Tuning a nanobody against a RES domain-containing protein

The target, a RES domain-containing protein from Pseudomonadota: MEVRNTQQRLEVAAIHRWSVAQVRLGLLEESPNWDADSPWHNSRFRDPASGQAWVVYVADHAWSGEVRLLDGRAPG

The starting binder, a 120-residue nanobody: QVKLQQSGGGLVQPGGSLRLSCAASESIDSEDILGWYRQAPGNQRELVATILDGGLLLYADSVKGRFTISRDNAKNTVYLQMNNLEPGDTAVYYCNLIRMYSRDRLDAYWGQGTQVTVSS

Modelled complex:
């Protein structure tokens, strides 16, 4: 599945909700607080079938959040 | 309880087209997450296309540019238009509707499955 990099608030929120739903269905893996040094709430999501991963940084009133594609590496 | 009734599918030659339909027994909410999945024998189910809330579309890389997911709210129906079909698209296709109430509570509904076979 082709998740994309974005900092658009509505897209970040939609991708986050979708990712959480997929975890609840058992189709994705979640690693909460993946970037432990970040001041923003975040989770890493991983598709075990393809190995694709991305991190979601949750928006607040000052920032739209971010979805960032990962190449399977650790945070940092 | 949402019921999803699928139609469409069948046998088609490479390069051909098919449209899959999935009719919901209730109105589809704007925040519902809609998707098409497929599963070939011996493989895990994979997501093909999804409509996220706000209308954001995601596609599997293998179908991008060839498949289009869409919805018709007046008919409570989700579609998958499949063009330029390849033998690797052969699978059972399932539609899906996810209704999330919170991070921890959702209902997931699945259609009964529709066979698509691409063969010369």

The site is a target helix spanning A14 to L25, together with the N-terminal residues M1 to V3, loop residue L27 and strand residue E30. The nanobody meets it with its three CDR loops and some framework. Numbering is sequential along each chain, not by an antibody scheme. All structures and binding effects here are computed, not measured.

Each step makes substitutions in the template, the best binder so far, and is compared with it. Substitutions always belong to the binder.

What does D53L/L56D do in CDR2? The modelled interface deteriorates. D53 forms a salt bridge with the target's R17, which leucine only grazes. L56 rests against the target's E11 and I15, whereas aspartate brings a negative charge near E11. Either the lost attraction or the new repulsion could be responsible.

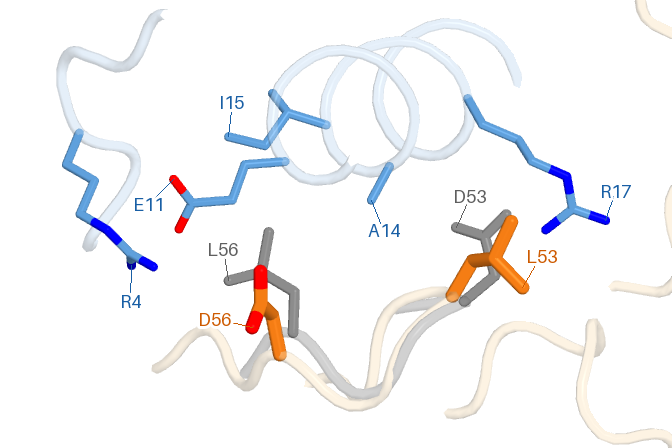
D53L/L56D near target R4, E11, A14, I15 and R17, with old side chains gray, new ones orange and target residues blue. Each close-up shows one of several predicted models, with close polar atoms joined by dashes; the text goes by what most predictions agree on, which may be fewer bonds.

How about D53E/Y59N, also in CDR2? Predicted affinity increases, and this becomes the template. Glutamate keeps the salt bridge to R17 and, being longer, also touches the target's A14. N59 makes the same backbone hydrogen bond to the target's E2 as tyrosine. The added reach is a plausible benefit, but the pair shares the credit.

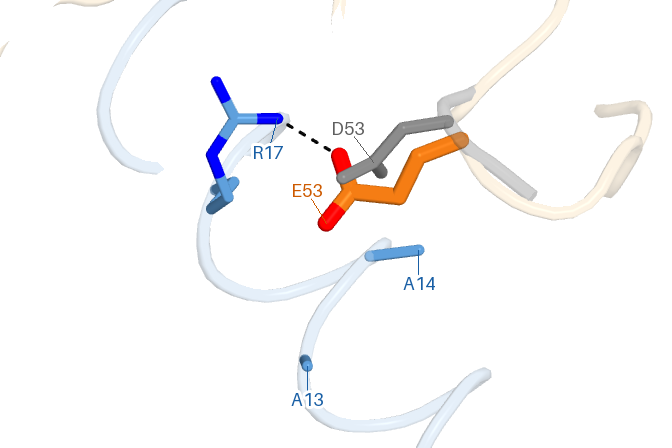
D53E beside target A13, A14 and R17.

What follows from L58W/I98Q, in CDR2 and CDR3? The pair is predicted to be harmful. L58 lies against the target's V3 and W18, and tryptophan leaves both for M1. Glutamine trades I98's nonpolar contacts with target A21 and L25 for a hydrogen bond to Q22, while the binder's Y37 loses its own bond to Q22. The new polar contact may simply replace an old one.

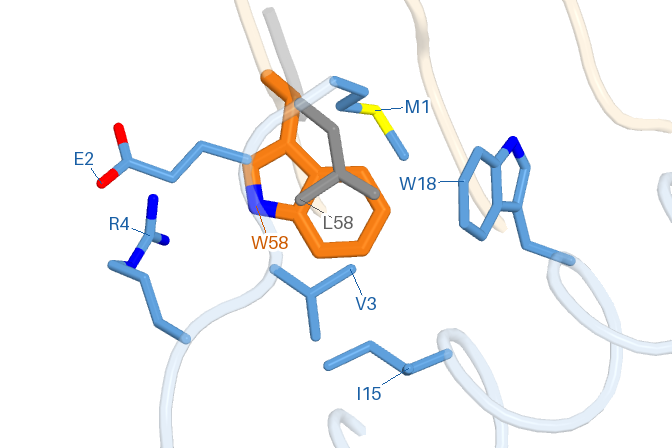
L58W with target M1 to R4, I15 and W18.

Suppose tyrosine returns to CDR2 and a CDR3 residue shrinks, in N59Y/M100V? The result is inferior by the score. The backbone bond at 59 persists. M100 stretches across the target's R17, V20 and A21, while valine reaches only R17, so reduced coverage of the helix may contribute.

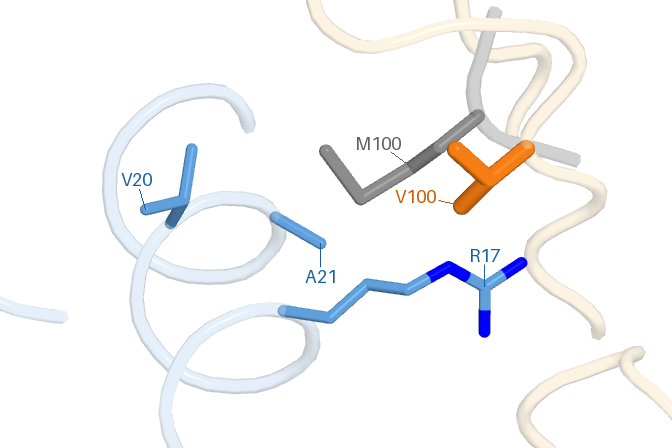
M100V beside target R17, V20 and A21.

How does CDR3 take I98V/L106Q? Predicted affinity decreases. Valine only skims A21 and L25, which isoleucine covers. Q106 keeps leucine's contacts with target A21 and R24 and adds a hydrogen bond to the A21 backbone. That bond apparently cannot offset looser packing or the cost of sheltering a polar group.

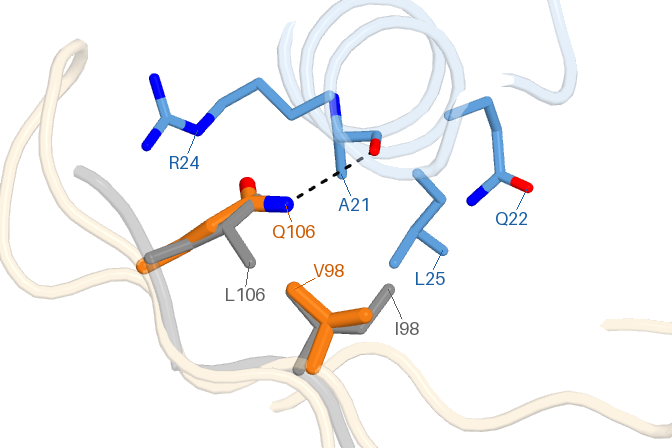
I98V/L106Q with target A21, Q22, R24 and L25.

What comes of E53L/M100W, in CDR2 and CDR3? The modelled interface deteriorates. Tryptophan keeps methionine's contacts and adds the target's R24. Leucine still touches A14 but cannot form the salt bridge, and the binder's E31 loses its backbone hydrogen bond to R17. Both designs with L53 fall behind, suggesting that R17 favors an acidic partner.

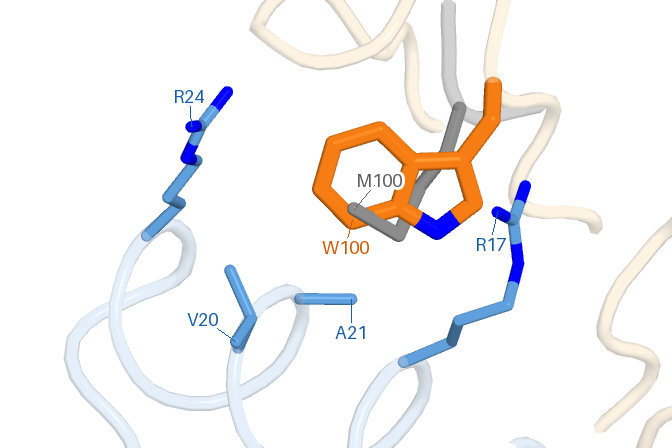
M100W against target R17, V20, A21 and R24.

And I33G/L58F, in CDR1 and CDR2? Predicted affinity decreases sharply. Glycine has no side chain to replace I33 against the target's W18. Phenylalanine also leaves W18, keeping V3 and meeting target W54 and L69. The binder shifts position, drawing its framework residues Q44 and E46 into contact. Removing support from W18 may have unseated it.

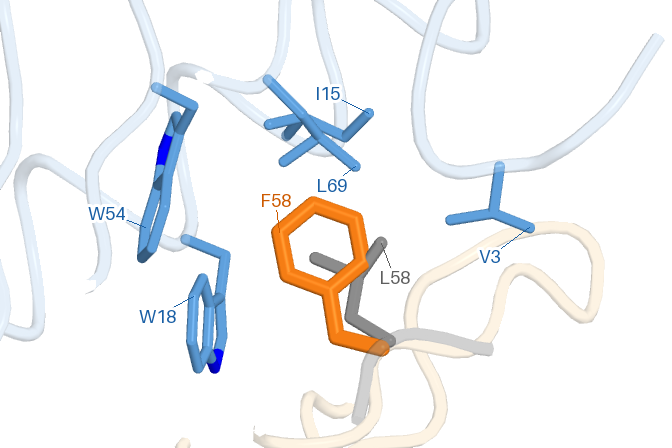
L58F with target V3, I15, W18, W54 and L69, the old binder overlaid on the new pose.

What about aromatic rings in CDR1 and CDR2, with E31Y/N59W? The design is inferior by the score. Y31 gives up the backbone bond to R17, though the binder's D32 gains a salt bridge to that arginine. W59 retains the backbone bond to E2, and E53 slips off A14. These exchanges do not clearly explain the decline.

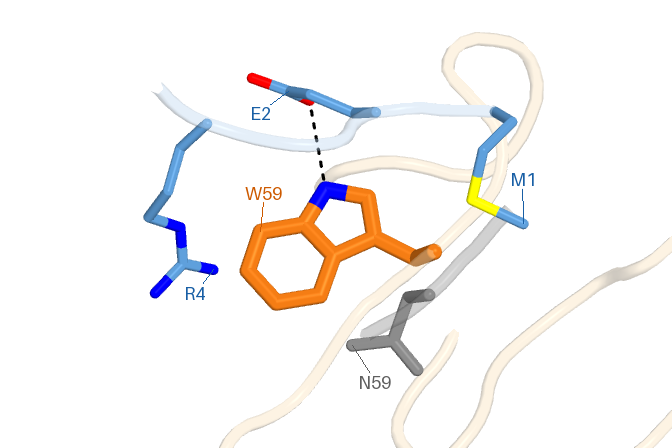
N59W near target M1, E2 and R4.

What does L56Y do alone in CDR2? It is predicted to be harmless, without any real gain, so the template keeps leucine. Tyrosine stays against E11 and exchanges the target's I15 for L10 and A14. The position seems to accept different bulky, uncharged side chains.

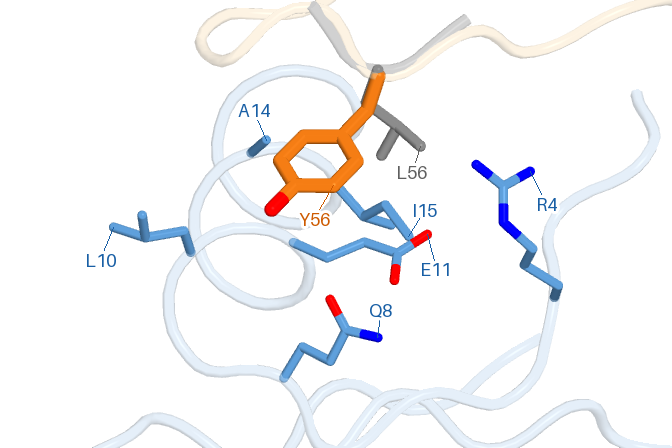
L56Y among target R4, Q8, L10, E11, A14 and I15.

How does I98F/R103I fare in CDR3? The modelled interface deteriorates. Phenylalanine preserves the contacts with A21 and L25. R103 touches the target's V20 and forms a salt bridge with E30, whereas isoleucine lies against H16, R17 and V20 with no charge to offer. The binder's D104 also loses its backbone bond to R24. The polar losses may outweigh the added packing.

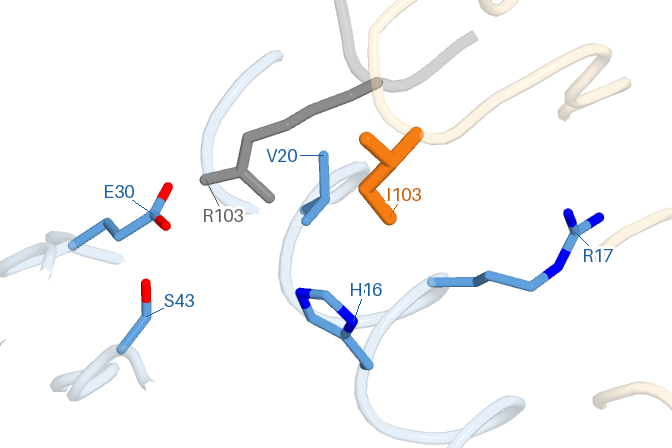
R103I with target H16, R17, V20, E30 and S43.

Where does L58Y/I98T lead, in CDR2 and CDR3? The pair is predicted to be very harmful. Tyrosine keeps W18, swaps V3 for M1 and hydrogen-bonds to the target's D47, but neighboring N59 loses its backbone bond to E2. The smaller threonine hardly reaches A21 and L25. Both parts of the interface may therefore be loosened.

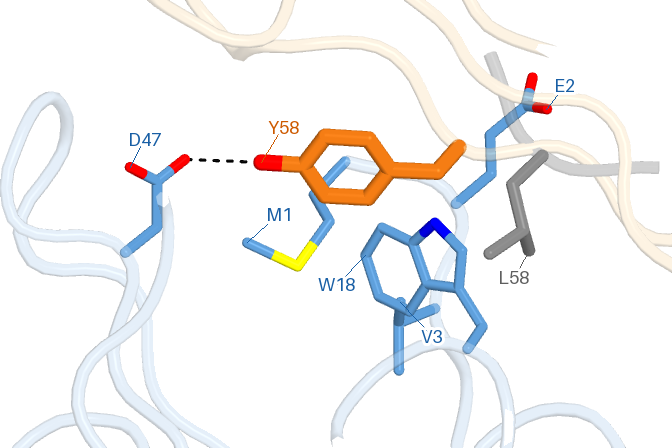
L58Y with target M1 to V3, W18 and D47.

Does I98L matter on its own in CDR3? Predicted affinity is about unchanged, and isoleucine stays. Leucine gives up A21 but holds L25, which the binder's L106 now touches too. A nonpolar side chain of the same size seems sufficient.

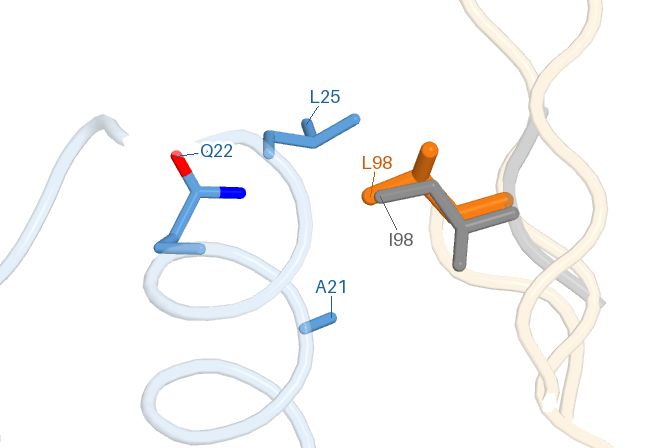
I98L beside target A21, Q22 and L25.

What is the effect of L58Q/L106W, in CDR2 and CDR3? The modelled interface deteriorates badly. Glutamine retains W18 but trades V3 for a hydrogen bond to the E2 backbone, and N59's bond to E2 disappears. Tryptophan keeps R24 but loses A21, while framework L47 comes off W18. Once more, a new hydrogen bond seems to come at the expense of existing contacts.

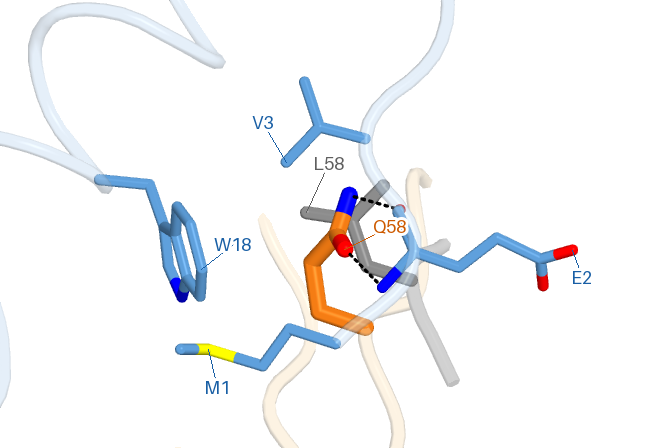
L58Q with target M1 to V3 and W18.

What happens with N59Q/D104P, in CDR2 and CDR3? Predicted affinity decreases. Both positions keep their backbone hydrogen bonds, to E2 and R24 respectively, and M100 loses touch with A21. The contacts explain little here, although proline could restrict the shape of the loop.

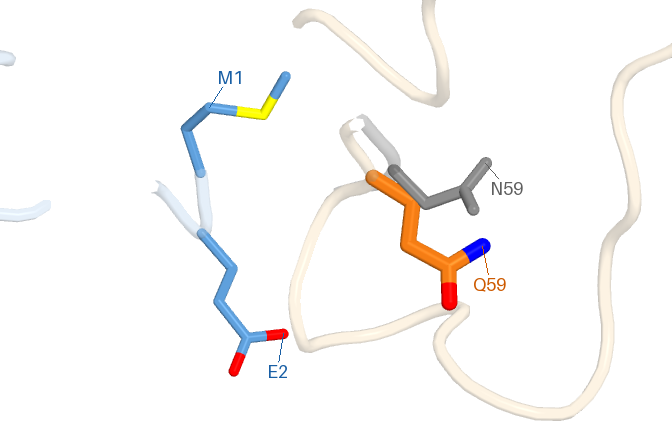
N59Q near target M1 and E2.

How does L58I/A108I compare, again in CDR2 and CDR3? It is superior by the score and becomes the template. I58 stays against W18 while releasing V3. A108 scarcely reaches the target's L25, but isoleucine settles against it, joined by framework Y37 and W110. D104's bond to R24 is lost. Fuller burial of L25 is a likely benefit, though neither substitution is tested alone.

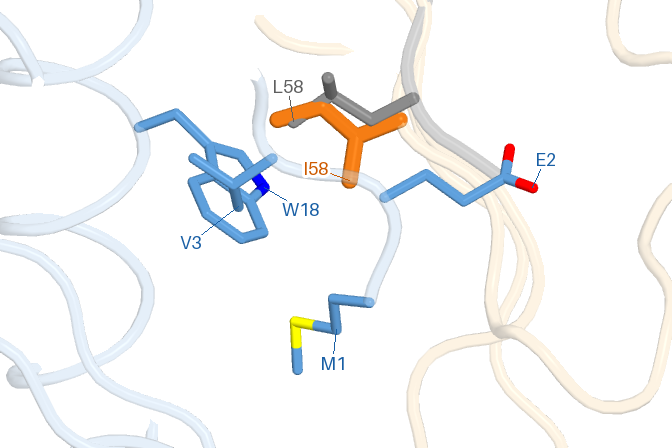
L58I with target M1 to V3 and W18.

What does CDR2 make of L52V/I58K? The pair is predicted to be strongly harmful. L52 covers the target's A14, I15 and W18, and the shorter valine misses I15. Lysine abandons W18 and only brushes M1 and E2, while E53 loses its close fit against A14 and R17. Thinner nonpolar cover around W18 is a plausible cause.

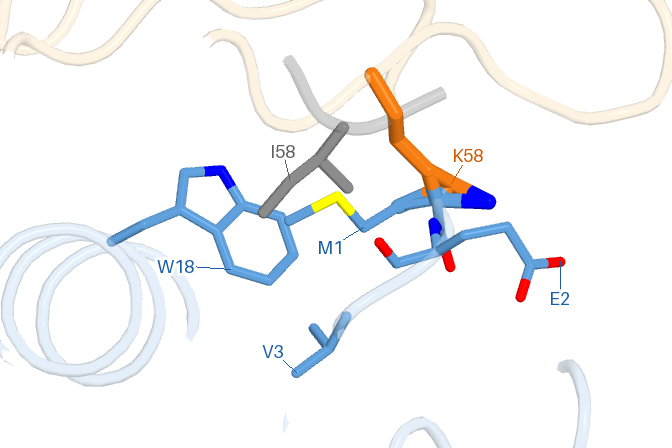
I58K near target M1 to V3 and W18.

Does R105N in CDR3 change anything? The design is about level by the score and is not carried forward. Neither side chain keeps a lasting contact with the target, which probably explains the tolerance, although E53 and M100 lose some contact with R17.

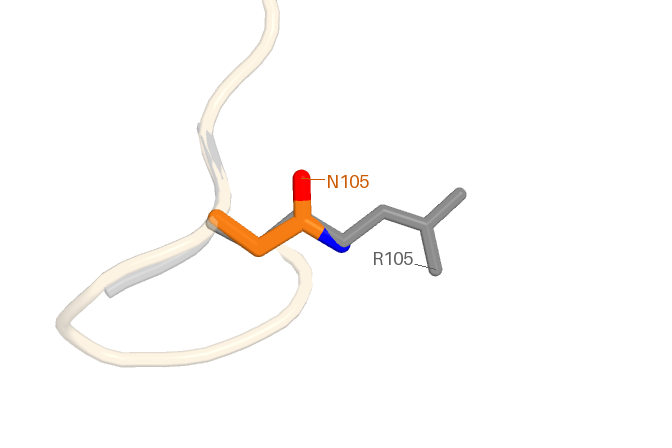
R105N, with no target residue close enough to draw.

What if a hydroxyl in CDR2 becomes a methyl, in T50V? Predicted affinity decreases. Valine touches W18 just as threonine does, but E53 loses packing against R17 and I98 against L25. Since the side chains have nearly the same shape, the hydroxyl seems to matter, though these contacts do not show how.

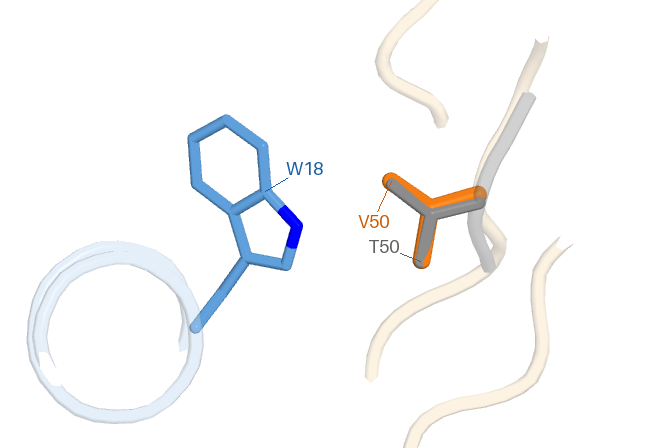
T50V beside target W18.

How does E31F play out in CDR1? The modelled interface improves, and the substitution is kept. Phenylalanine drops the backbone bond to R17 and finds no stable target partner. Around it, D32 gains a salt bridge to R17, T50 now hydrogen-bonds to W18, and I58 reaches V3, although E53 leaves A14 and framework K64 loses a salt bridge to E2. The benefit appears indirect. D32 also pairs with R17 in the inferior E31Y/N59W design, so that bridge alone does not guarantee a gain.

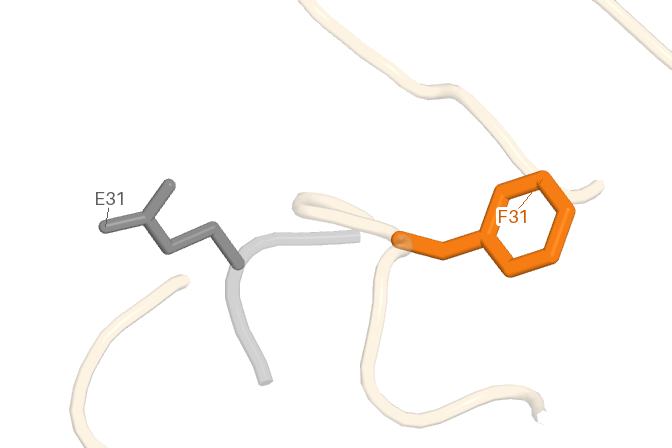
E31F, with the old binder overlaid on the new pose and no target residue close enough to draw.

The best design overall carries E31F/D53E/L58I/Y59N/A108I. It is far superior to the start by the score, and its interface is predicted with confidence.

Its sequence: QVKLQQSGGGLVQPGGSLRLSCAASESIDSFDILGWYRQAPGNQRELVATILEGGLLINADSVKGRFTISRDNAKNTVYLQMNNLEPGDTAVYYCNLIRMYSRDRLDIYWGQGTQVTVSS

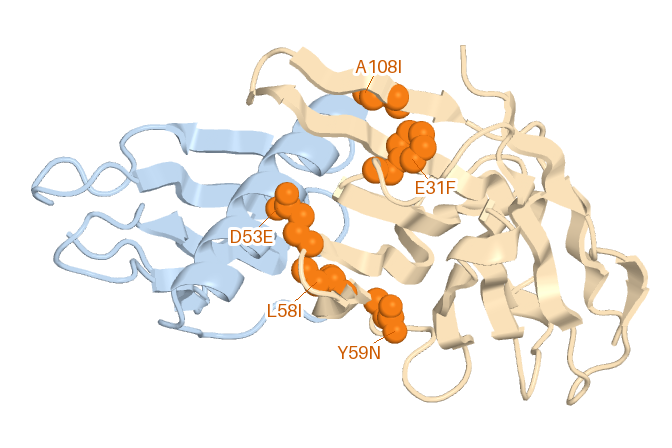
The final complex, with the target pale blue, the binder pale orange and side chains that differ from the start as orange spheres.

What does this target want from a binder? The predictions favor nonpolar cover around its W18, supplied by binder residues I33, L47, L52 and I58, with a hydroxyl at 50 available for hydrogen bonding. They favor similar cover around target A21 and L25, with isoleucine or leucine at 98, leucine at 106 and isoleucine at 108, backed by Y37 and W110. Methionine at 100 spans target R17 and V20.

Charges are favored where they meet an opposite partner: binder D32 and E53 with target R17, and binder R103 with target E30. Position 59 binds target E2 through its backbone, and asparagine is the side chain retained there. Position 56 tolerates tyrosine, 105 tolerates asparagine, and phenylalanine at 31 helps in the model without a lasting contact of its own.

The predictions argue against valine at 50 and, less firmly because the evidence comes from paired substitutions, against aromatic or polar residues at 58, smaller residues at 33, 52, 98 or 100, an acid at 56, and removing the charge at 53 or 103. An extra hydrogen bond appears to be a poor trade when it disturbs the nonpolar fit along the helix.